The target was bacterial ribonuclease H: MKSVKLFSDGSCLGNPGAGGWAYILQYGDAIKKASGAEAMTTNNQMELTAAIMGLSALKQPCRVELFTDSEYVVKAISSWLAKWVATDFKGKKNADLWRRYLAAAAPHEIKASWVKGHAGHPQNEECDAMARAAAEAIKG

The starting binder was this nanobody, numbered sequentially along its chain: QLQLVESGGGLVQAGGSLRLSCTASGSTTSAGWFRQGPGKEREFVAYIKSWYDDIYYADSVKGRFTISRDNAKNTLYLQMNSLKSEDTAVYYCAAQENLVLAKLVWGKGTRVTVSS

The two are predicted to dock like this:
Amino acid sequence: MKSVKLFSDGSCLGNPGAGGWAYILQYGDAIKKASGAEAMTTNNQMELTAAIMGLSALKQPCRVELFTDSEYVVKAISSWLAKWVATDFKGKKNADLWRRYLAAAAPHEIKASWVKGHAGHPQNEECDAMARAAAEAIKG
Amino acid sequence: QLQLVESGGGLVQAGGSLRLSCTASGSTTSAGWFRQGPGKEREFVAYIKSWYDDIYYADSVKGRFTISRDNAKNTLYLQMNSLKSEDTAVYYCAAQENLVLAKLVWGKGTRVTVSS
């Protein structure tokens, strides 16, 4: 099982408003980057979408270390999600998006790591820049 | 390429109703309505995403307008009730084909005039 690093970030220009998502996948010297946008969205939705898109780009089961500055994403993956699934997401926002996460994550072993701002992770800074650029592009 | 065609605009008296339609030439992940009034910038009206709980309305139309869609017909609707003169605008349908392209596709618009 390959060990990969996934860096992800989301950006939103309003609340709600135009948003962008981005990821960087890293396996040794191999790097894959992608970004995209949503015309009307929230920051949490873009943060989670970035992780989903990165996991969905994997072609085989991997051991994935996910780096994000989203406490929402990290806490859900590490702790809350088991309980939300057991209650069928009753009273929880983004249920359909989390079900997409569960499908994308199913083949993999995931460890979510919280990234404090810009501390020593230039890949997350790059994801922020890509996500913001995508948000600005769809905004017009 | 995705194309959007709006219909249902027209002249209506204040307090009246109209239903706008937007037919897409293919599938979309999300779609919505925007409007541009005389001398104003284009503004958000309503937006619907593929998720059930992802419907957004501008405060100025909340409770009066209802967005919906029929995926089998690739058609987006805007039911506009209790119309006010301030609702006079060209109404544009806009949609995304997918989450990767940072591009919103726009229709040509349909004019709504609310007379007092």

Every structure and binding outcome that follows was computed, and none was measured.

## Variant 1: Position 53

Mutating the binder's Asp53 to Tyr left predicted binding about the same. The aspartate had only grazed the target's Asn94 and Ala95, and the tyrosine merely brushed its Asp96, so neither seemed to contribute much. The starting design remained the incumbent, our best so far.

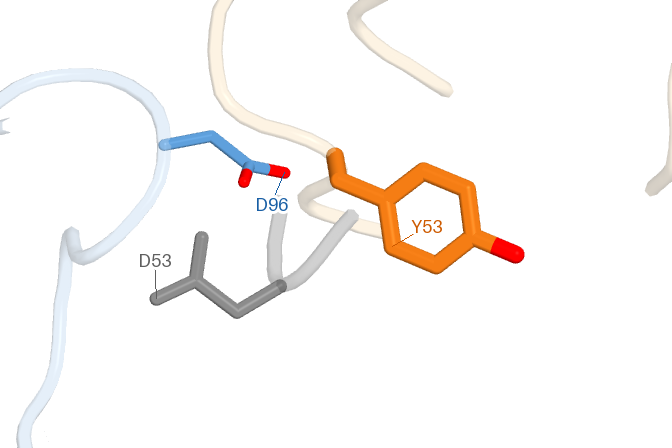
Asp53 to Tyr near target Asp96, with the old binder overlaid on the new pose, the old side chain gray, the new orange and the target blue. Each close-up shows one of several predicted models, with close polar atoms joined by dashes; the discussion ignores those that don't recur across predictions.

## Variant 2: Positions 52 and 53

Tyr52 to Ser with Asp53 to Gly came out ahead in the prediction and became the incumbent. Both positions just skimmed the target's Asp96, so their own contacts explained little. Elsewhere, target Glu38 lost a hydrogen bond to binder Ser30 and gained a salt bridge with binder Lys49. Perhaps the smaller residues let the loop settle differently.

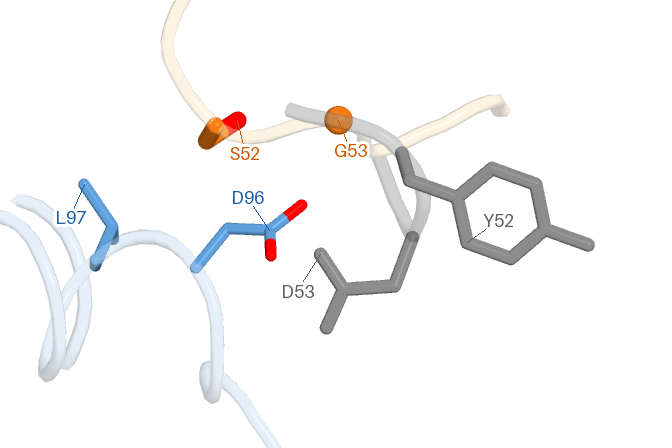
Tyr52 to Ser and Asp53 to Gly near target Asp96 and Leu97, with the old binder overlaid on the new pose.

## Variant 3: Position 49

Lys49 to Ser was predicted to strengthen binding greatly, and was carried forward. Notice how useful the lysine had looked: besides its salt bridge, it hydrogen-bonded to the target's Thr41, Gln45 and Met40 backbone. Serine simply hydrogen-bonded to target Glu38.

But look at the neighbors. The binder's Ser30, Ser50 backbone and Trp51 gained hydrogen bonds to the target's Glu38, Arg100 and Thr49, respectively. The long lysine, costly to strip of water, may have prevented a closer fit.

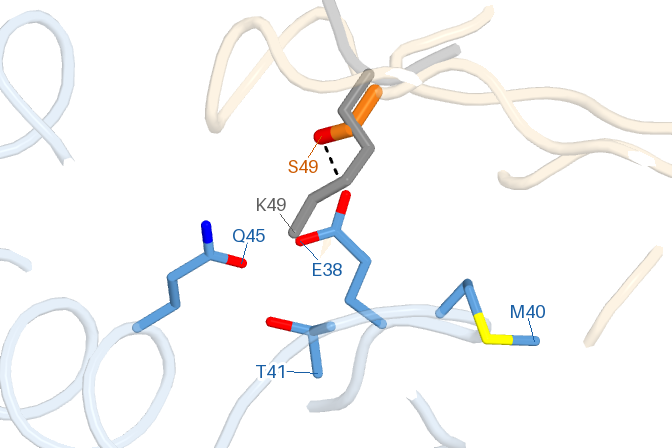
Lys49 to Ser beside target Glu38, Met40, Thr41 and Gln45.

## Variant 4: Positions 54, 99, 102 and 104

Together, Asp54 to Thr, Leu99 to Met, Ala102 to Leu and Leu104 to Tyr fell far behind in the prediction. Thr54 still bonded to target Gln45, and Leu102 touched more of the target. However, position 99 lost its backbone hydrogen bond to target Trp21, position 104 left target Ile138, and binder Gln96 lost its bond to the target's Ala39 backbone. Added bulk may have displaced this loop.

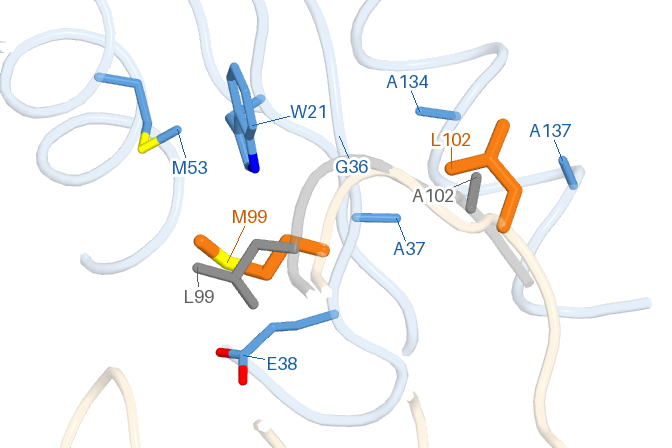
Leu99 to Met and Ala102 to Leu among target Trp21, Ala37, Glu38, Ala134 and Ala137.

## Variant 5: Positions 29, 31, 52 and 54

Thr29 to Asp, Ala31 to Gly, Ser52 to Phe and Asp54 to Glu sharply weakened predicted binding. The first two positions had no lasting target contact, before or after. Phe52 reached well beyond target Leu97, the serine's partner, while Glu54 failed to keep the aspartate's hydrogen bond to target Gln45. Binder Ser49 also let go of target Glu38, suggesting crowding.

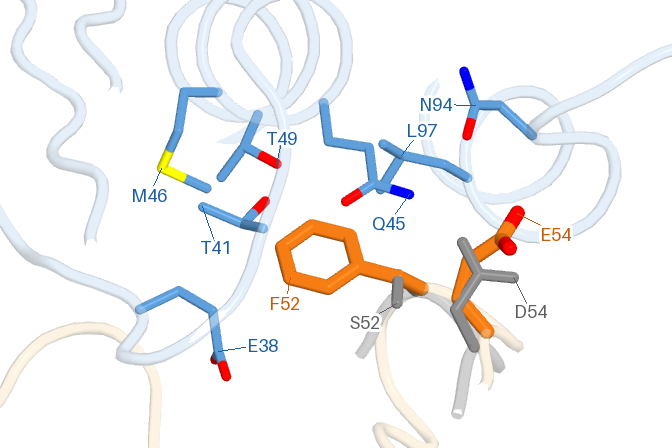
Ser52 to Phe and Asp54 to Glu near target Glu38, Gln45, Met46 and Leu97.

## Variant 6: Positions 99 and 104

With Leu99 to Val and Leu104 to Gln, the design came out far behind in the prediction. Gln104 kept the leucine's packing partners, but Val99 lost the backbone hydrogen bonds to the target's Trp21 and Ala37. Valine branches close to the main chain, which may have disturbed that pairing, though it was not tested alone.

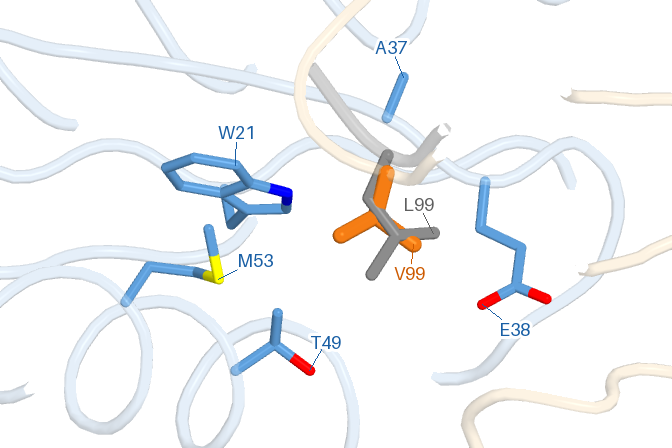
Leu99 to Val beside target Trp21, Ala37, Glu38 and Met53.

## Variant 7: Positions 47 and 96

Tyr47 to Trp plus Gln96 to Tyr was predicted to weaken binding severely. Tyr47 had rested against the target's Glu38, Ala39 and Met40, while Gln96 bonded to the backbone of target Ala37 and Ala39. Larger rings may not have fitted, but no reliable pose emerged to show it.

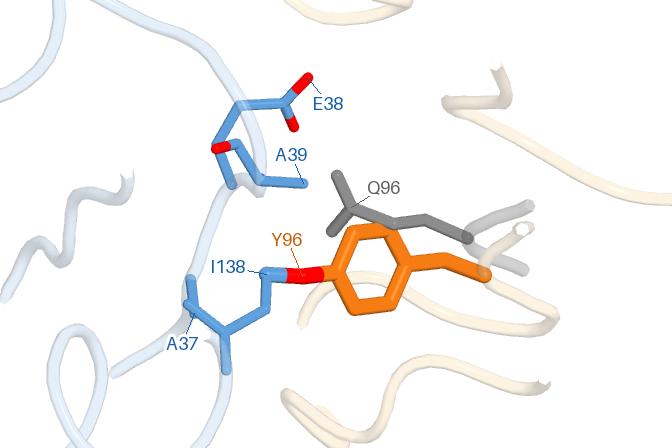
Gln96 to Tyr with target Ala37, Glu38, Ala39 and Ile138.

## Variant 8: Position 50

On its own, Ser50 to His came out behind in the prediction. The backbone hydrogen bond from this position to target Arg100 faded, and binder Val100 slipped off target Trp21. A side chain can apparently matter even where the backbone makes the contact.

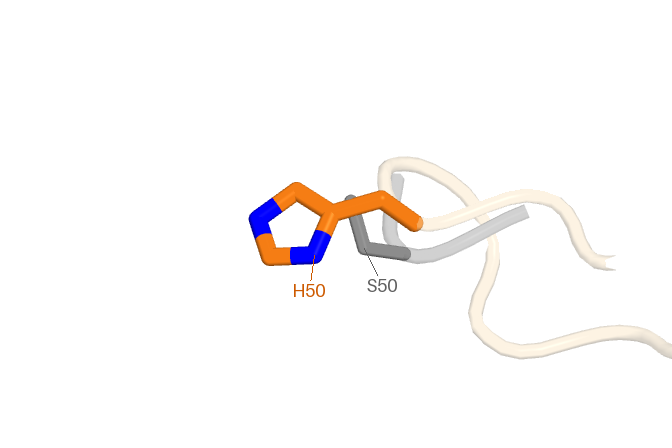
Ser50 to His, with no target residue near enough to draw.

## Variant 9: Positions 50, 98, 101 and 103

Ser50 to Glu, Asn98 to Gly, Leu101 to Asn and Lys103 to Arg strengthened predicted binding, giving us a new incumbent. Glu50 preserved the backbone bond to target Arg100, and Gly98 only grazed target Ala37. Position 101, previously unengaged, now paired backbone to backbone with target Ser35, and Arg103 settled against target Ala137.

Nearby packing shifted too, with binder Leu99 trading target Met53 for Trp21. Extended pairing along the target's strand plausibly helped, but we cannot credit any single mutation.

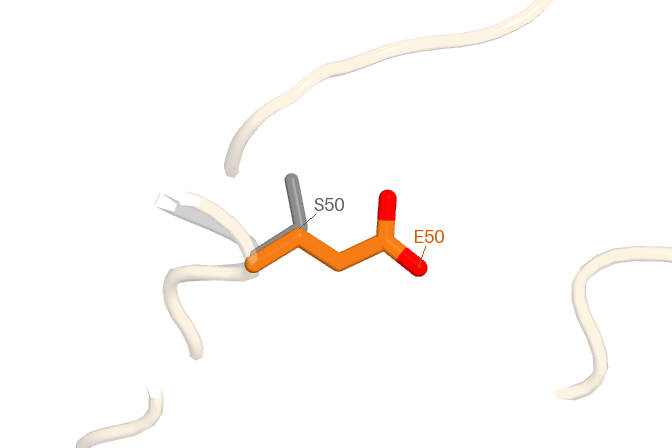
Ser50 to Glu, with no target residue within drawing range.

## Variant 10: Positions 30, 47, 49 and 56

Combining Ser30 to Arg, Tyr47 to Gln, Ser49 to Arg and Tyr56 to His put the design far behind in the prediction. The serines had hydrogen-bonded to target Glu38, and the tyrosines had covered target Met40. You might expect arginine to suit a glutamate, but this variant could not be placed with confidence. Crowding and lost aromatic packing were both possible causes.

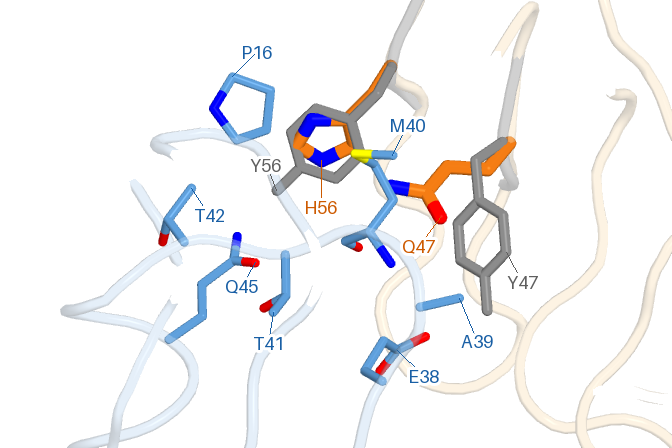
Tyr56 to His and Tyr47 to Gln, overlaid on the earlier pose, near target Pro16, Met40 and Gln45.

## Variant 11: Positions 53, 98, 102 and 104

For Gly53 to Asn, Gly98 to Glu, Ala102 to Arg and Leu104 to Val, the prediction was much weaker binding. The glycines had hardly met the target, whereas Ala102 lay against its Ala37, and Leu104 against its Ala39 and Ile138. Without a trustworthy new pose, the cause stayed open.

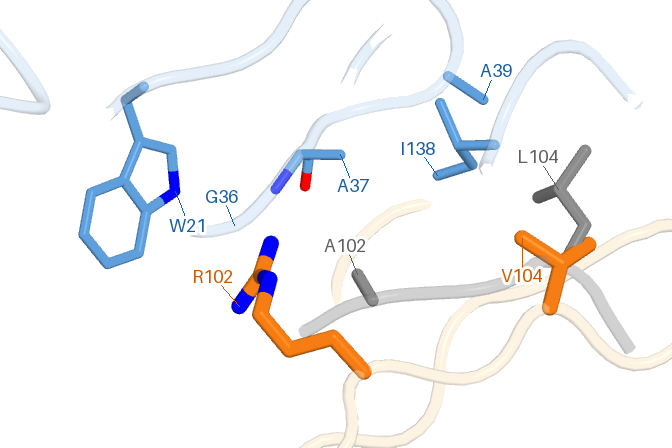
Ala102 to Arg and Leu104 to Val, overlaid on the earlier pose, near target Trp21, Ala37, Ala39 and Ile138.

## Variant 12: Positions 52 and 54

Ser52 to Asp with Asp54 to Glu landed far behind in the prediction. Asp52 gained a hydrogen bond to target Thr41, but Glu54 again lost the one to target Gln45. The binder's backbone bonds to target Trp21 and Ser35 also disappeared. Since glutamate keeps aspartate's charge, length was the likelier problem at position 54.

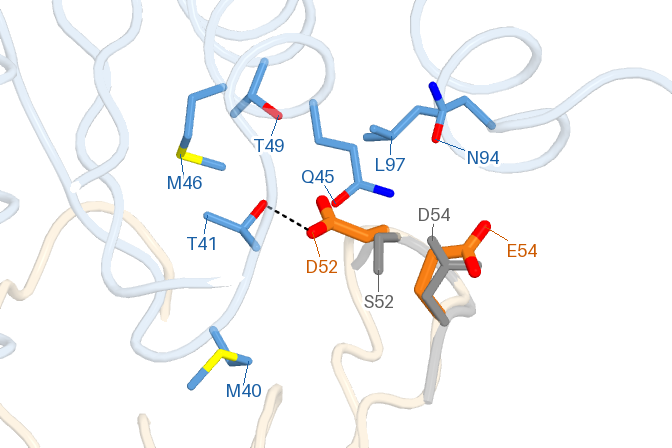
Ser52 to Asp and Asp54 to Glu near target Thr41, Gln45 and Leu97.

## Variant 13: Position 52

Ser52 to Phe, this time alone, greatly weakened predicted binding. The ring kept target Leu97 and added its Glu38, Gln45, Met46 and Thr49. Yet binder Glu50 and Trp51 lost their hydrogen bonds to target Arg100 and Thr49. The ring apparently won its contacts at its neighbors' expense.

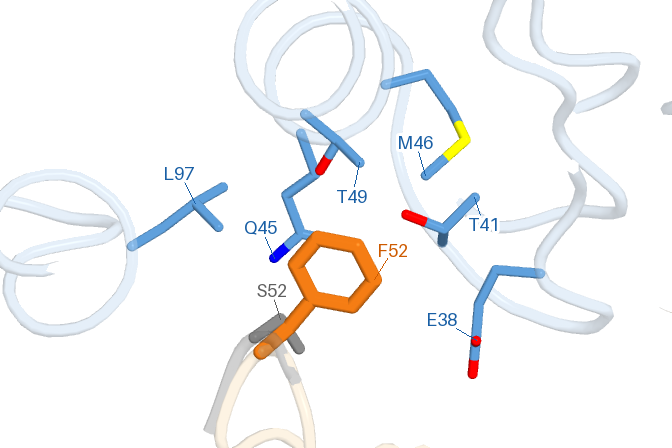
Ser52 to Phe among target Glu38, Gln45, Met46, Thr49 and Leu97.

## Variant 14: Positions 50 and 96

Pairing Glu50 to Asp with Gln96 to Tyr left the design far behind in the prediction. Asp50 retained the backbone bond to target Arg100. Tyr96 held the target's Ala37 backbone but released Ala39, and binder Leu99 came away from target Trp21. Glutamine's amide, with its separate donor and acceptor, probably matched that backbone better.

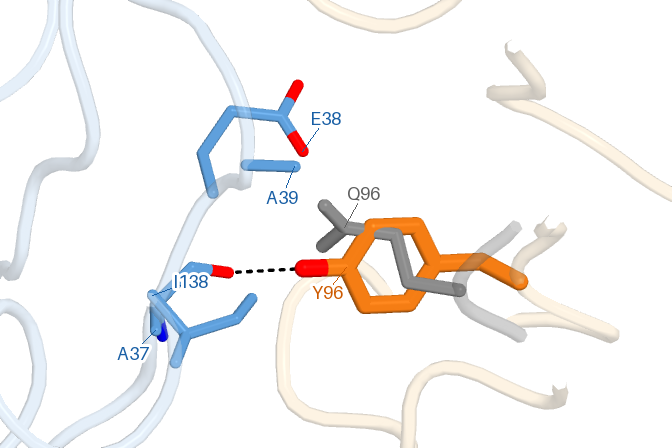
Gln96 to Tyr beside target Ala37, Glu38, Ala39 and Ile138.

## Variant 15: Positions 52 and 99

Ser52 to Tyr and Leu99 to Pro were predicted to weaken binding by a wide margin. Tyr52 spread out as phenylalanine had, and the binder's Ser49, Glu50 and Trp51 all lost hydrogen bonds. Proline has no backbone NH to donate, which probably explained why position 99 stopped pairing with target Ala37.

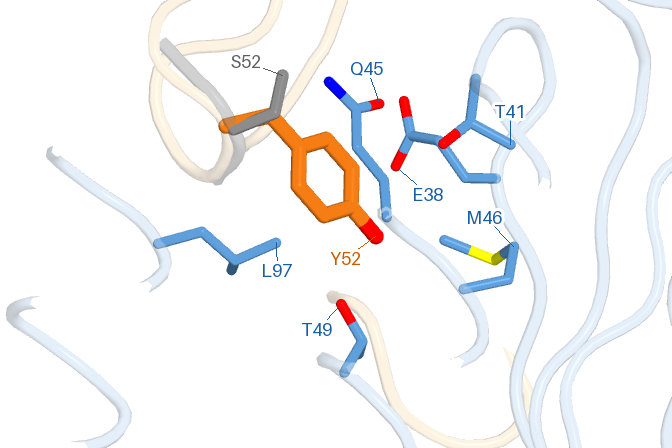
Ser52 to Tyr among target Glu38, Gln45, Met46 and Leu97.

## Variant 16: Positions 96 and 103

Gln96 to Ile with Arg103 to Ala came out far behind in the prediction, with no dependable pose. Isoleucine's side chain could not replace glutamine's hydrogen bonds to target Ala37 and Ala39, and alanine may have fallen short of target Ala137. Either loss could have mattered.

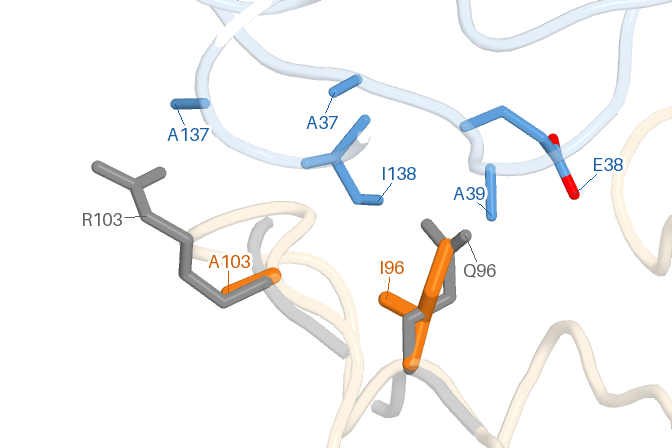
Gln96 to Ile and Arg103 to Ala, overlaid on the earlier pose, near target Ala37, Ala39 and Ala137.

## What the predictions favored

The best design was variant 9, which carried the mutations of variants 2 and 3 and finished far ahead of the start, with a confidently predicted interface: QLQLVESGGGLVQAGGSLRLSCTASGSTTSAGWFRQGPGKEREFVAYISEWSGDIYYADSVKGRFTISRDNAKNTLYLQMNSLKSEDTAVYYCAAQEGLVNARLVWGKGTRVTVSS

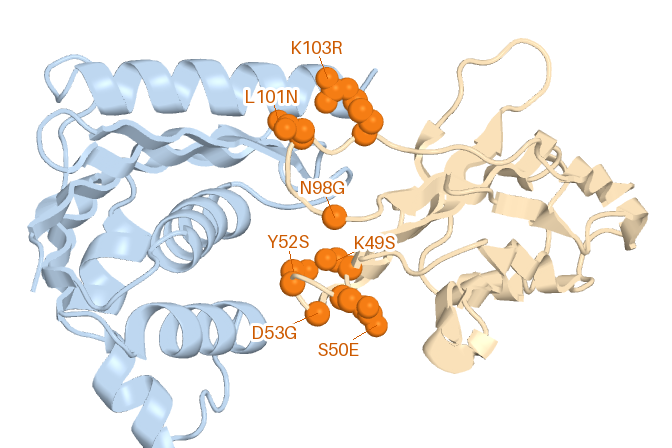
The final complex, with the target pale blue, the binder pale orange and side chains that differ from the start as orange spheres.

So what did this target want? Along its Ser35 to Ala39 stretch, the predictions favored hydrogen bonds to the backbone, supplied by the binder's Gln96 amide and the main chain of Leu99 and Asn101. Nonpolar packing surrounded these: binder Leu99 and Val100 on target Trp21, and binder Leu104 on target Ala39 and Ile138.

The favored design also had aromatics at 44, 47 and 56 around target Met40, and Trp51 against the target's helices. Between them, the predictions preferred short polar side chains: serines at 30 and 49 for target Glu38, serine at 52 beside target Leu97, and aspartate at 54 for target Gln45.

They argued against lysine at binder position 49, rings at 52 and histidine at 50. From combined mutations only, they also discouraged glutamate at 54 and replacing Gln96 or Leu99. Above all, they favored side chains that left room for their neighbors' hydrogen bonds.